Mutating a nanobody against a bacterial nucleotidyl transferase domain

The target was a bacterial protein annotated as containing a polymerase nucleotidyl transferase domain, and the binder was a 112-residue nanobody.

Target sequence: MDIEQFLHEKRDDIRAVAAKHGAYNIRIFGSVVRGEAGPDSDIDFLVDAGPTTSSWFPAGLILDLEKILGRRVEIVTEKALNPYIREHVLAEVKPL

Starting nanobody: EVQLVESGGGLVQAGGSLRLSCVASGITLEDSDMAWYRQPPGNERDWVATIFSKYTVYADSVKGRFTVSRDNAKNTLYLQMNSLEPEDTATYYCWDLEHEIWGQGTLVTVSS

The target site combined a helical face (Asp12, Asp13, Arg15, Ala16, Ala19 and Lys20) with loop residues (Tyr24, Gly50, Pro51 and Thr52). All structures and binding outcomes here were predicted by computer, not measured. Each mutant was made from the running best and compared with it. Mutations always refer to the nanobody, and numbering is sequential along each chain rather than following an antibody scheme.

1. Taken on its own, p.Tyr55Gly appeared binding-neutral in the prediction. It removed an aromatic side chain from CDR2, the second binding loop. Neither the starting design nor the mutant settled into a reliable pose, so the tie said little about the tyrosine's role. The start remained the running best.

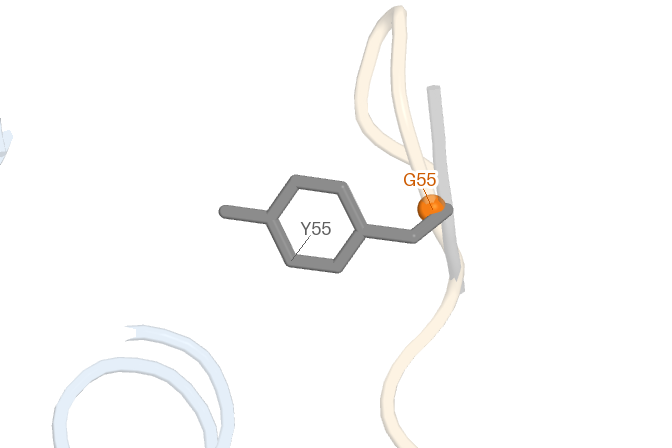
The p.Tyr55Gly site, with the old binder laid onto the new pose and no target residue near enough to draw; close-ups show old side chains in gray, new ones in orange and target residues in blue. Dashes in these pictures mark polar contacts in a single prediction; the text goes by what most predictions agree on, which may be fewer bonds.

2. On this prediction, p.Thr50Val+p.Phe52Leu would make binding weaker. CDR2 lost a hydroxyl at position 50 and an aromatic ring at 52. With the pose still uncertain, no particular contact could account for the decline, and the pair was dropped.

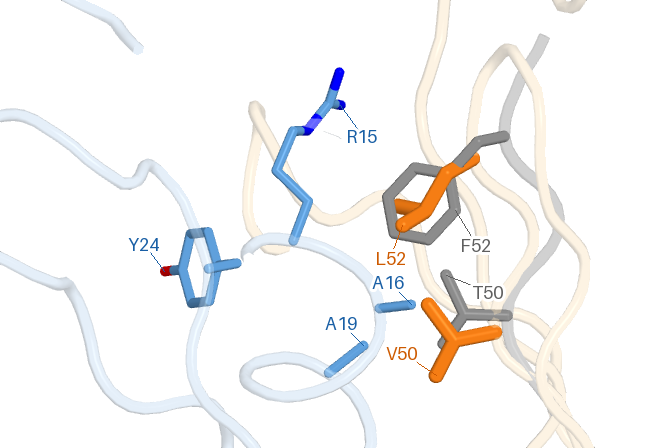
The p.Thr50Val+p.Phe52Leu mutations with target Arg15, Ala16, Ala19 and Tyr24.

3. Here p.Val57Tyr+p.Leu97Ile lowered predicted binding. A small CDR2 side chain became a bulky aromatic, while a CDR3 leucine became its beta-branched isomer. There was no dependable interface to explain the result, and neither mutation was kept.

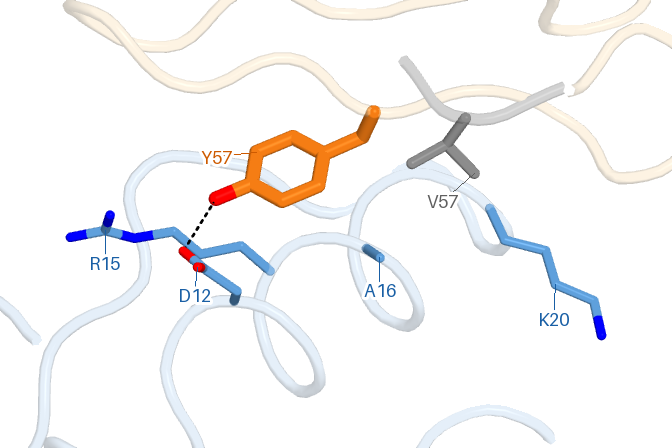
A view of p.Val57Tyr with target Asp12, Arg15, Ala16 and Lys20.

4. By itself, p.Trp95Leu appeared to disfavor binding in the model. The change stripped a broad indole ring from CDR3. That hinted at a use for tryptophan here, although no partner on the target could be assigned. Trp95 stayed.

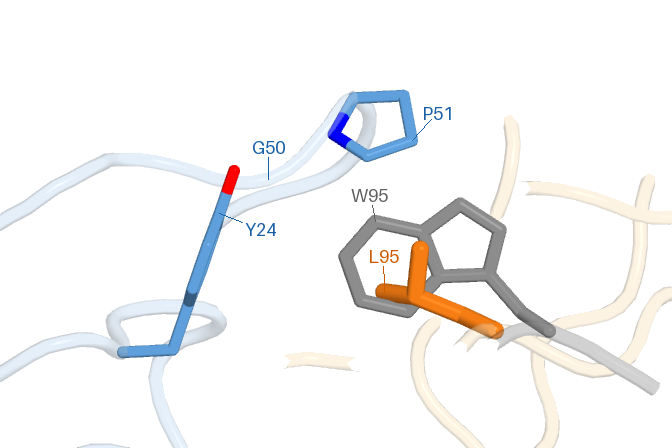
The p.Trp95Leu mutation with target Tyr24, Gly50 and Pro51.

5. With p.Lys54Tyr+p.Leu97Tyr, predicted binding would be about the same. Adding tyrosines to CDR2 and CDR3 offered more surface for packing, yet the nanobody's placement remained unresolved. The start was retained.

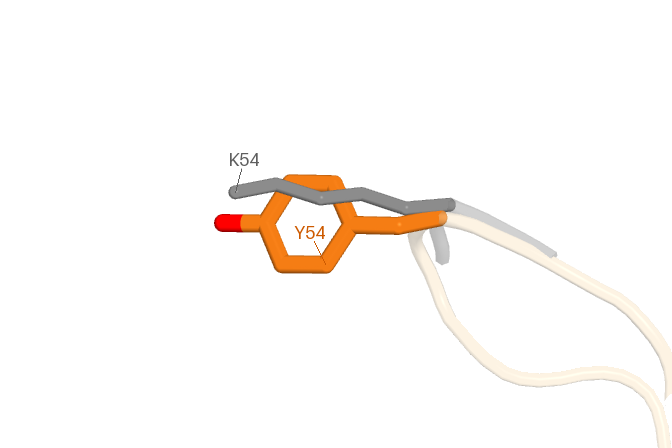
The p.Lys54Tyr site, with the old binder laid onto the new pose and no target residue within drawing range.

6. Here p.Thr50Trp+p.Tyr55Lys reduced modelled binding. CDR2 gained considerable bulk at position 50 and a positive charge at 55. The effects could not be separated, no trustworthy pose emerged, and both were discarded.

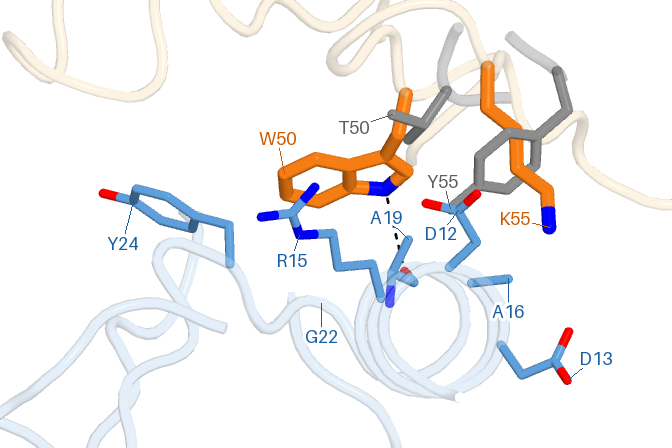
The p.Thr50Trp+p.Tyr55Lys mutations with target residues including Asp12, Asp13, Ala19 and Tyr24.

7. Taken as a pair, p.Tyr55Asp+p.Trp95Phe appeared to disfavor predicted binding. The mutant put an acid in CDR2 and a smaller aromatic in CDR3. It too lacked a credible pose, leaving the cause open and the starting design in place.

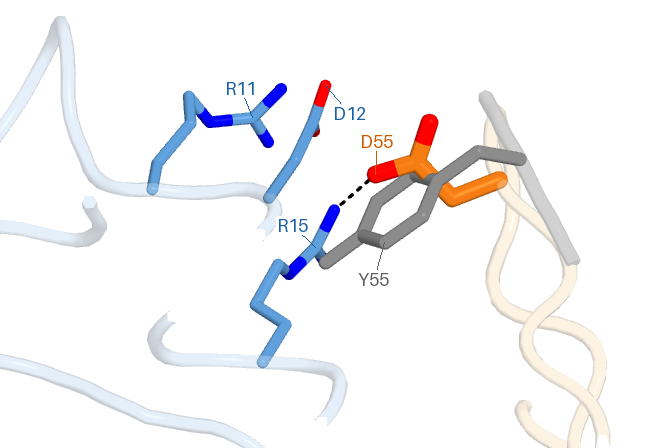
A view of p.Tyr55Asp with target Arg11, Asp12 and Arg15, the old binder laid onto the new pose.

8. On this prediction, p.Tyr58Phe would make binding stronger. Removing one hydroxyl from CDR2 gave the nanobody a well-defined pose, though Phe58 itself only grazed target Lys20. So faint a contact did not explain the gain, which may have been indirect. The nanobody's CDR2 now lay against the target helix, and its CDR3 met target Tyr24 and Pro51. This mutant became the running best.

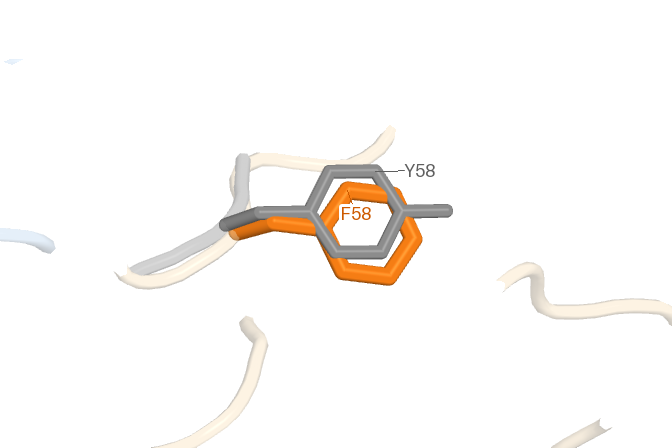
The p.Tyr58Phe site, with no target residue close enough to draw.

9. Here p.Asp33Ser+p.Phe52Ile sharply lowered predicted binding. In the running best, CDR1's Asp33 formed a salt bridge with target Arg15, while CDR2's Phe52 rested against target Arg15 and Ala19. Serine has no charge to offer, and isoleucine has no flat ring to lay along an arginine. Either loss could have been why the pose fell apart, and the pair was rejected.

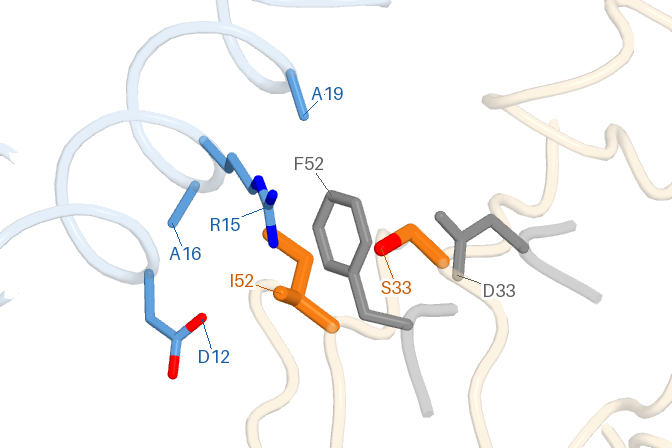
The p.Asp33Ser+p.Phe52Ile mutations with target Asp12, Arg15, Ala16 and Ala19.

10. Taken together, p.Asp33Gln+p.Phe52Tyr appeared to disfavor binding strongly in the model. These were gentler changes at the same positions, but again no reliable pose survived. Glutamine can hydrogen-bond but cannot replace a salt bridge to target Arg15, and tyrosine brought a polar hydroxyl to a ring that had packed on target Ala19. Neither was carried forward.

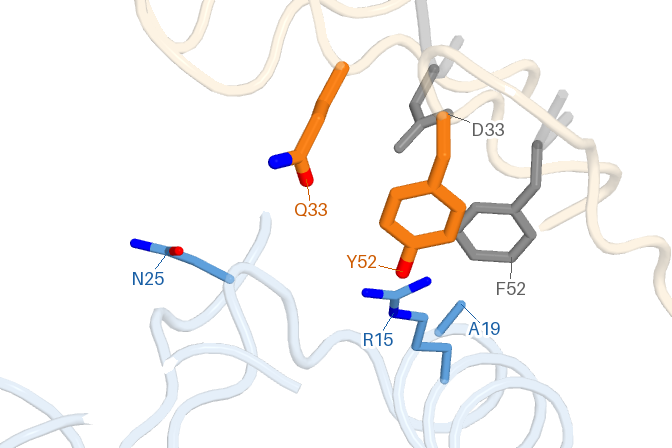
The p.Asp33Gln+p.Phe52Tyr mutations with target Arg15, Ala19 and Asn25.

11. With p.Phe52Tyr+p.Tyr55Glu, predicted binding would be much weaker. The nanobody's Tyr55 had leaned on target Asp12 and hydrogen-bonded to its backbone. Glutamate plausibly met repulsion from target Asp12 and Asp13, though the change to Phe52 could also have cost the mutant its defined pose. The running best stood.

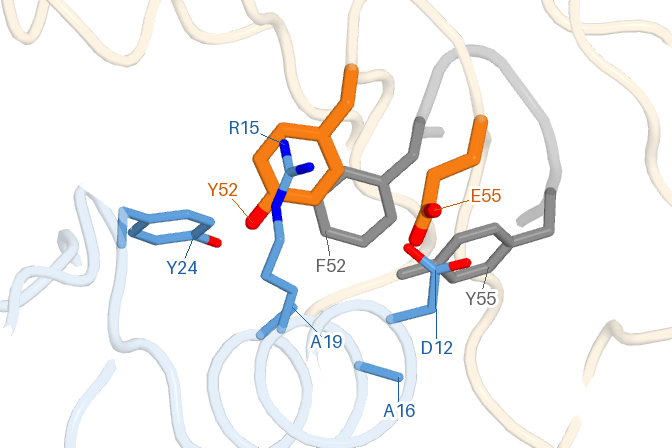
The p.Phe52Tyr+p.Tyr55Glu mutations with target Asp12, Arg15, Ala16, Ala19 and Tyr24.

12. Here p.Phe52Leu+p.Trp95Leu cut modelled binding steeply. The nanobody's Phe52 had covered target Arg15 and Ala19, and its Trp95 had covered target Tyr24 and Pro51. With leucine at both positions the placement became uncertain, suggesting that hydrophobic character alone could not stand in for the rings' size and shape. Both aromatics were retained.

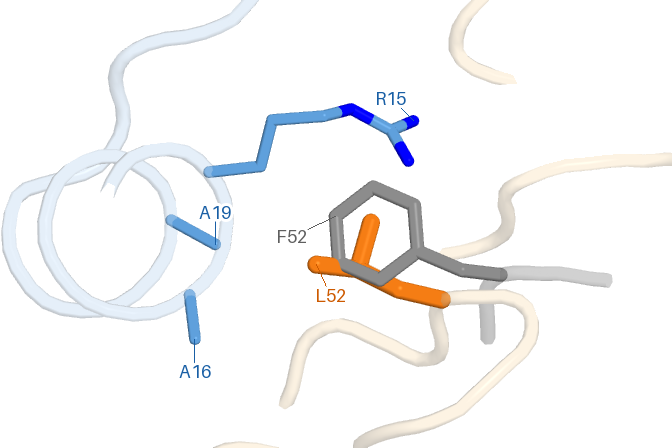
A view of p.Phe52Leu with target Arg15, Ala16 and Ala19.

13. Taken on its own, p.Thr50Val appeared to disfavor predicted binding heavily. Thr50 in CDR2 had packed on target Ala19, a contact that the similarly sized valine might have been expected to preserve. Instead the pose was lost. The hydroxyl therefore seemed to matter, although that packing contact did not reveal why. Threonine stayed.

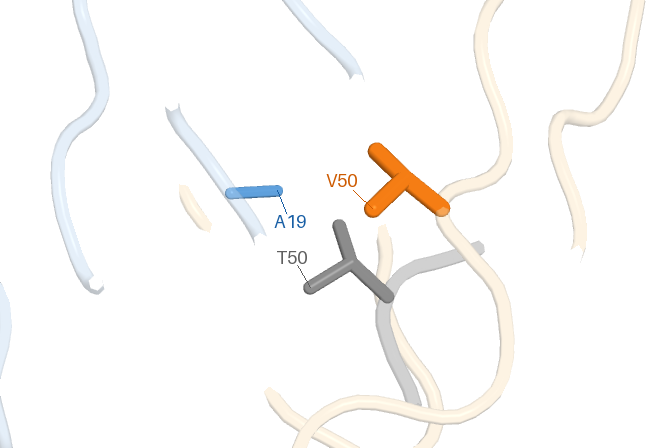
The p.Thr50Val mutation with target Ala19.

14. On this prediction, p.Tyr55Arg+p.Glu100Gln would make binding stronger. Arg55 gave up the tyrosine's contacts with target Asp12, but formed a salt bridge with target Asp13 and packed on target Ala16. In CDR3, Glu100 had packed against and hydrogen-bonded to target Tyr24 while sitting near the like-charged target Asp48. Neutral Gln100 removed that pairing and made no consistent contact. Elsewhere, the nanobody's Thr50 gained packing and a hydrogen bond with target Tyr24, and its Lys54 was no longer close to target Arg11. Better charge matching was a likely reason for the gain, though neither mutation could be credited alone. This became the running best.

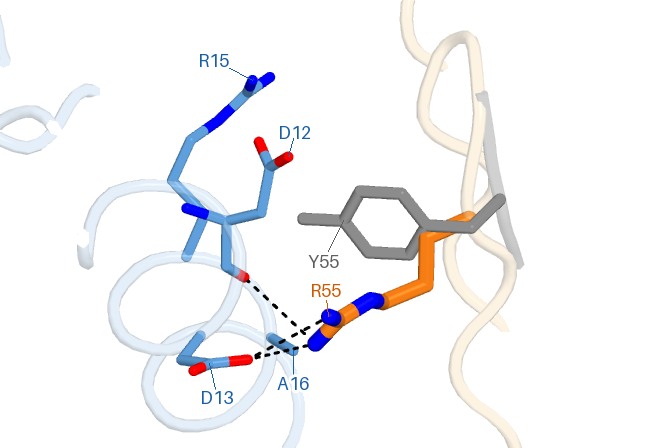
A view of p.Tyr55Arg with target Asp12, Asp13, Arg15 and Ala16.

15. Here p.Asp33Glu+p.Leu97Phe raised predicted binding by a wide margin. Both positions kept their partners: Glu33 in CDR1 still bridged to target Arg15, and Phe97 in CDR3 still packed on target Tyr24. The longer acid and the aromatic ring may simply have fitted better, but their shares were unknown. Around them, the nanobody's Phe52 shifted from target Ala19 to Ala16, and its Val57 picked up target Ala19. Its Gln100 now hydrogen-bonded to target Tyr24, while its Thr50 let go of that residue. Both mutations entered the running best.

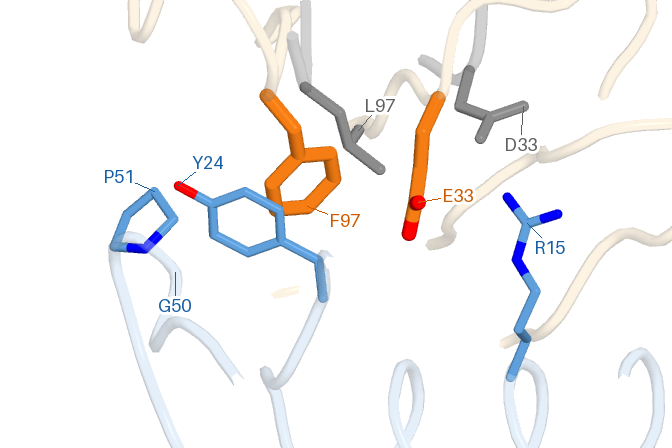
The p.Asp33Glu+p.Leu97Phe mutations with target Arg15, Tyr24, Gly50 and Pro51.

16. Taken as a pair, p.Phe52Asp+p.Gln100Val appeared to disfavor binding severely in the model. The nanobody's Phe52 had spanned target Asp12, Arg15 and Ala16, so aspartate removed a packing surface and put an acid where it could meet another. Valine could not reproduce Gln100's side-chain hydrogen bond to target Tyr24. Either might explain the loss of a reliable pose, and both were dropped.

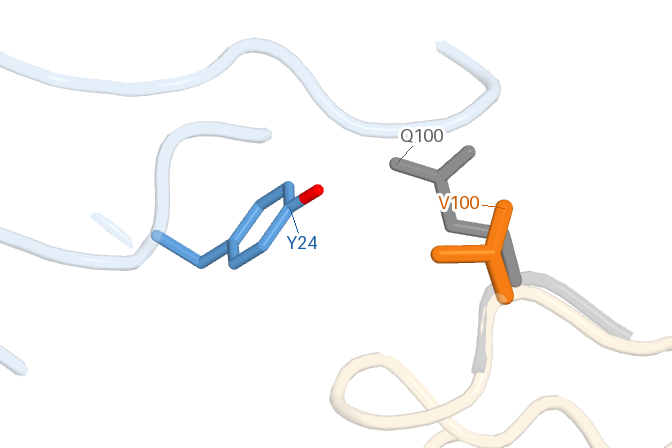
A view of p.Gln100Val with target Tyr24, the mutant laid onto the earlier design's pose.

17. On this prediction, p.Trp95Val would make binding far weaker. Trp95 in CDR3 had rested on target Pro51, and with valine there was no longer a dependable pose. Proline rings pack well against aromatic faces, and a short branched side chain probably could not supply that surface. This agreed with the earlier result for leucine alone, and tryptophan was kept.

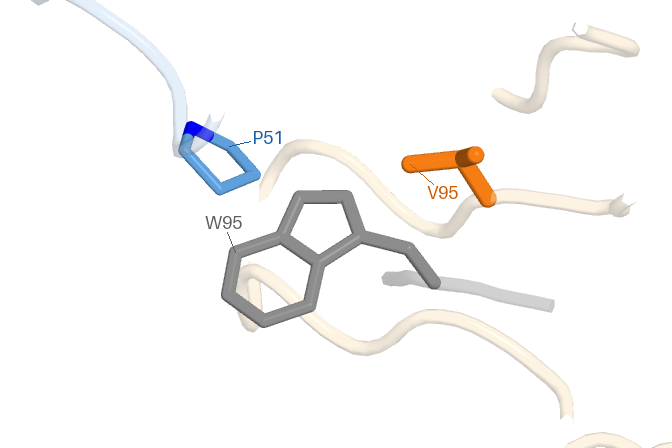
The p.Trp95Val mutation with target Pro51.

18. Here p.Val57Thr+p.Gln100Tyr greatly lowered predicted binding. Val57 in CDR2 had nestled against target Ala16, Ala19 and Lys20, a largely nonpolar surface that may have suited threonine's hydroxyl poorly. Tyrosine meanwhile replaced the amide that hydrogen-bonded to target Tyr24 with a bulky ring. The pose became too uncertain to tell which mattered, and the running best was unchanged.

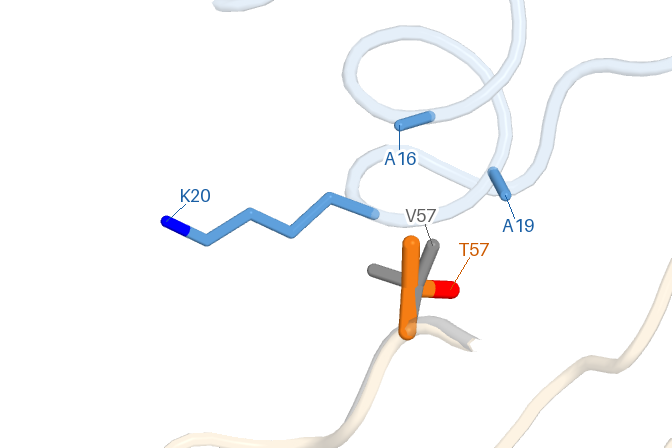
A view of p.Val57Thr with target Ala16, Ala19 and Lys20, the mutant laid onto the earlier design's pose.

19. Taken together, p.Val57Ile+p.Phe97Ile appeared to disfavor predicted binding strongly. The mutant held a pose, but Ile57 touched only target Ala16, losing the valine's contacts with target Ala19 and Lys20. Ile97 still packed on target Tyr24, which the nanobody's Trp95 now reached too. However, framework Tyr37 parted from target Thr52, and Arg55 lost the packing it had made on target Asp12 in the running best. An extra carbon at 57 or a missing ring at 97 may have unsettled the fit. Neither mutation was kept.

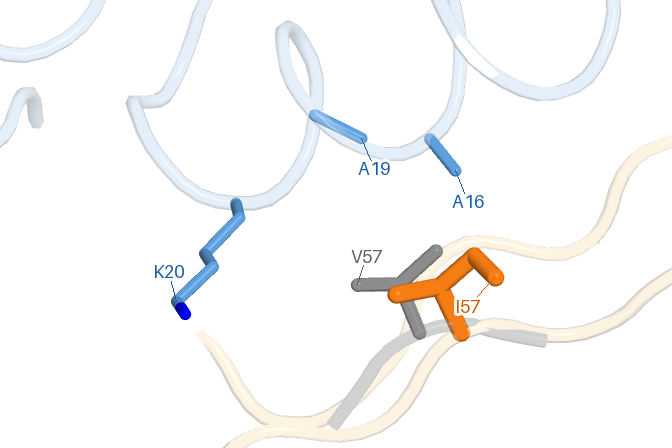
A view of p.Val57Ile with target Ala16, Ala19 and Lys20.

The best design overall was mutant 15, carrying p.Asp33Glu+p.Tyr55Arg+p.Tyr58Phe+p.Leu97Phe+p.Glu100Gln. It had a confidently modelled interface and was predicted to bind far better than the start.

Final nanobody: EVQLVESGGGLVQAGGSLRLSCVASGITLEDSEMAWYRQPPGNERDWVATIFSKRTVFADSVKGRFTVSRDNAKNTLYLQMNSLEPEDTATYYCWDFEHQIWGQGTLVTVSS

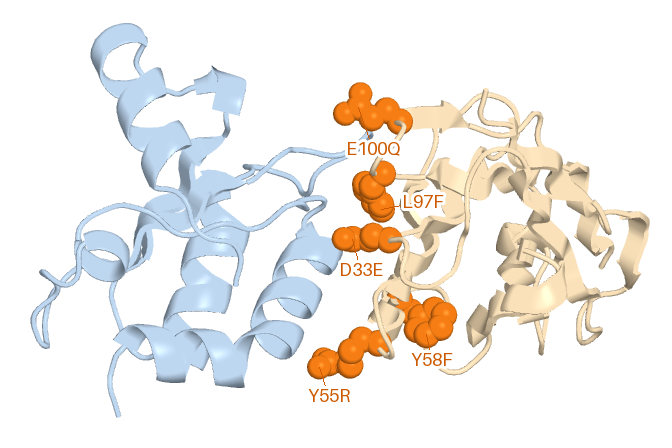
The final complex, with the target in pale blue, the nanobody in pale orange and side chains that differ from the start as orange spheres.

Along the target helix, the predictions favored matched charges around a snug nonpolar center. On the nanobody, that meant an acid at 33 for target Arg15, with glutamate in the best design, and arginine at 55 for target Asp13. The nanobody's Phe52 covered target Asp12, Arg15 and Ala16, while its compact Thr50 and Val57 and framework Trp47 gathered around target Ala19. Phenylalanine was preferred over tyrosine at 58, despite making little contact.

At the target loops, the predictions favored aromatic surfaces. The nanobody's Trp95 and framework Tyr37 and Trp102 packed on target Pro51, while its Phe97 and neutral, hydrogen-bonding Gln100 engaged target Tyr24.

The clearest things to avoid, each tested alone, were shrinking the nanobody's Trp95 to an aliphatic residue and swapping its Thr50 for valine. Paired mutations also argued, less directly, against neutralizing position 33, placing an acid at 55, or replacing Phe52 or Val57.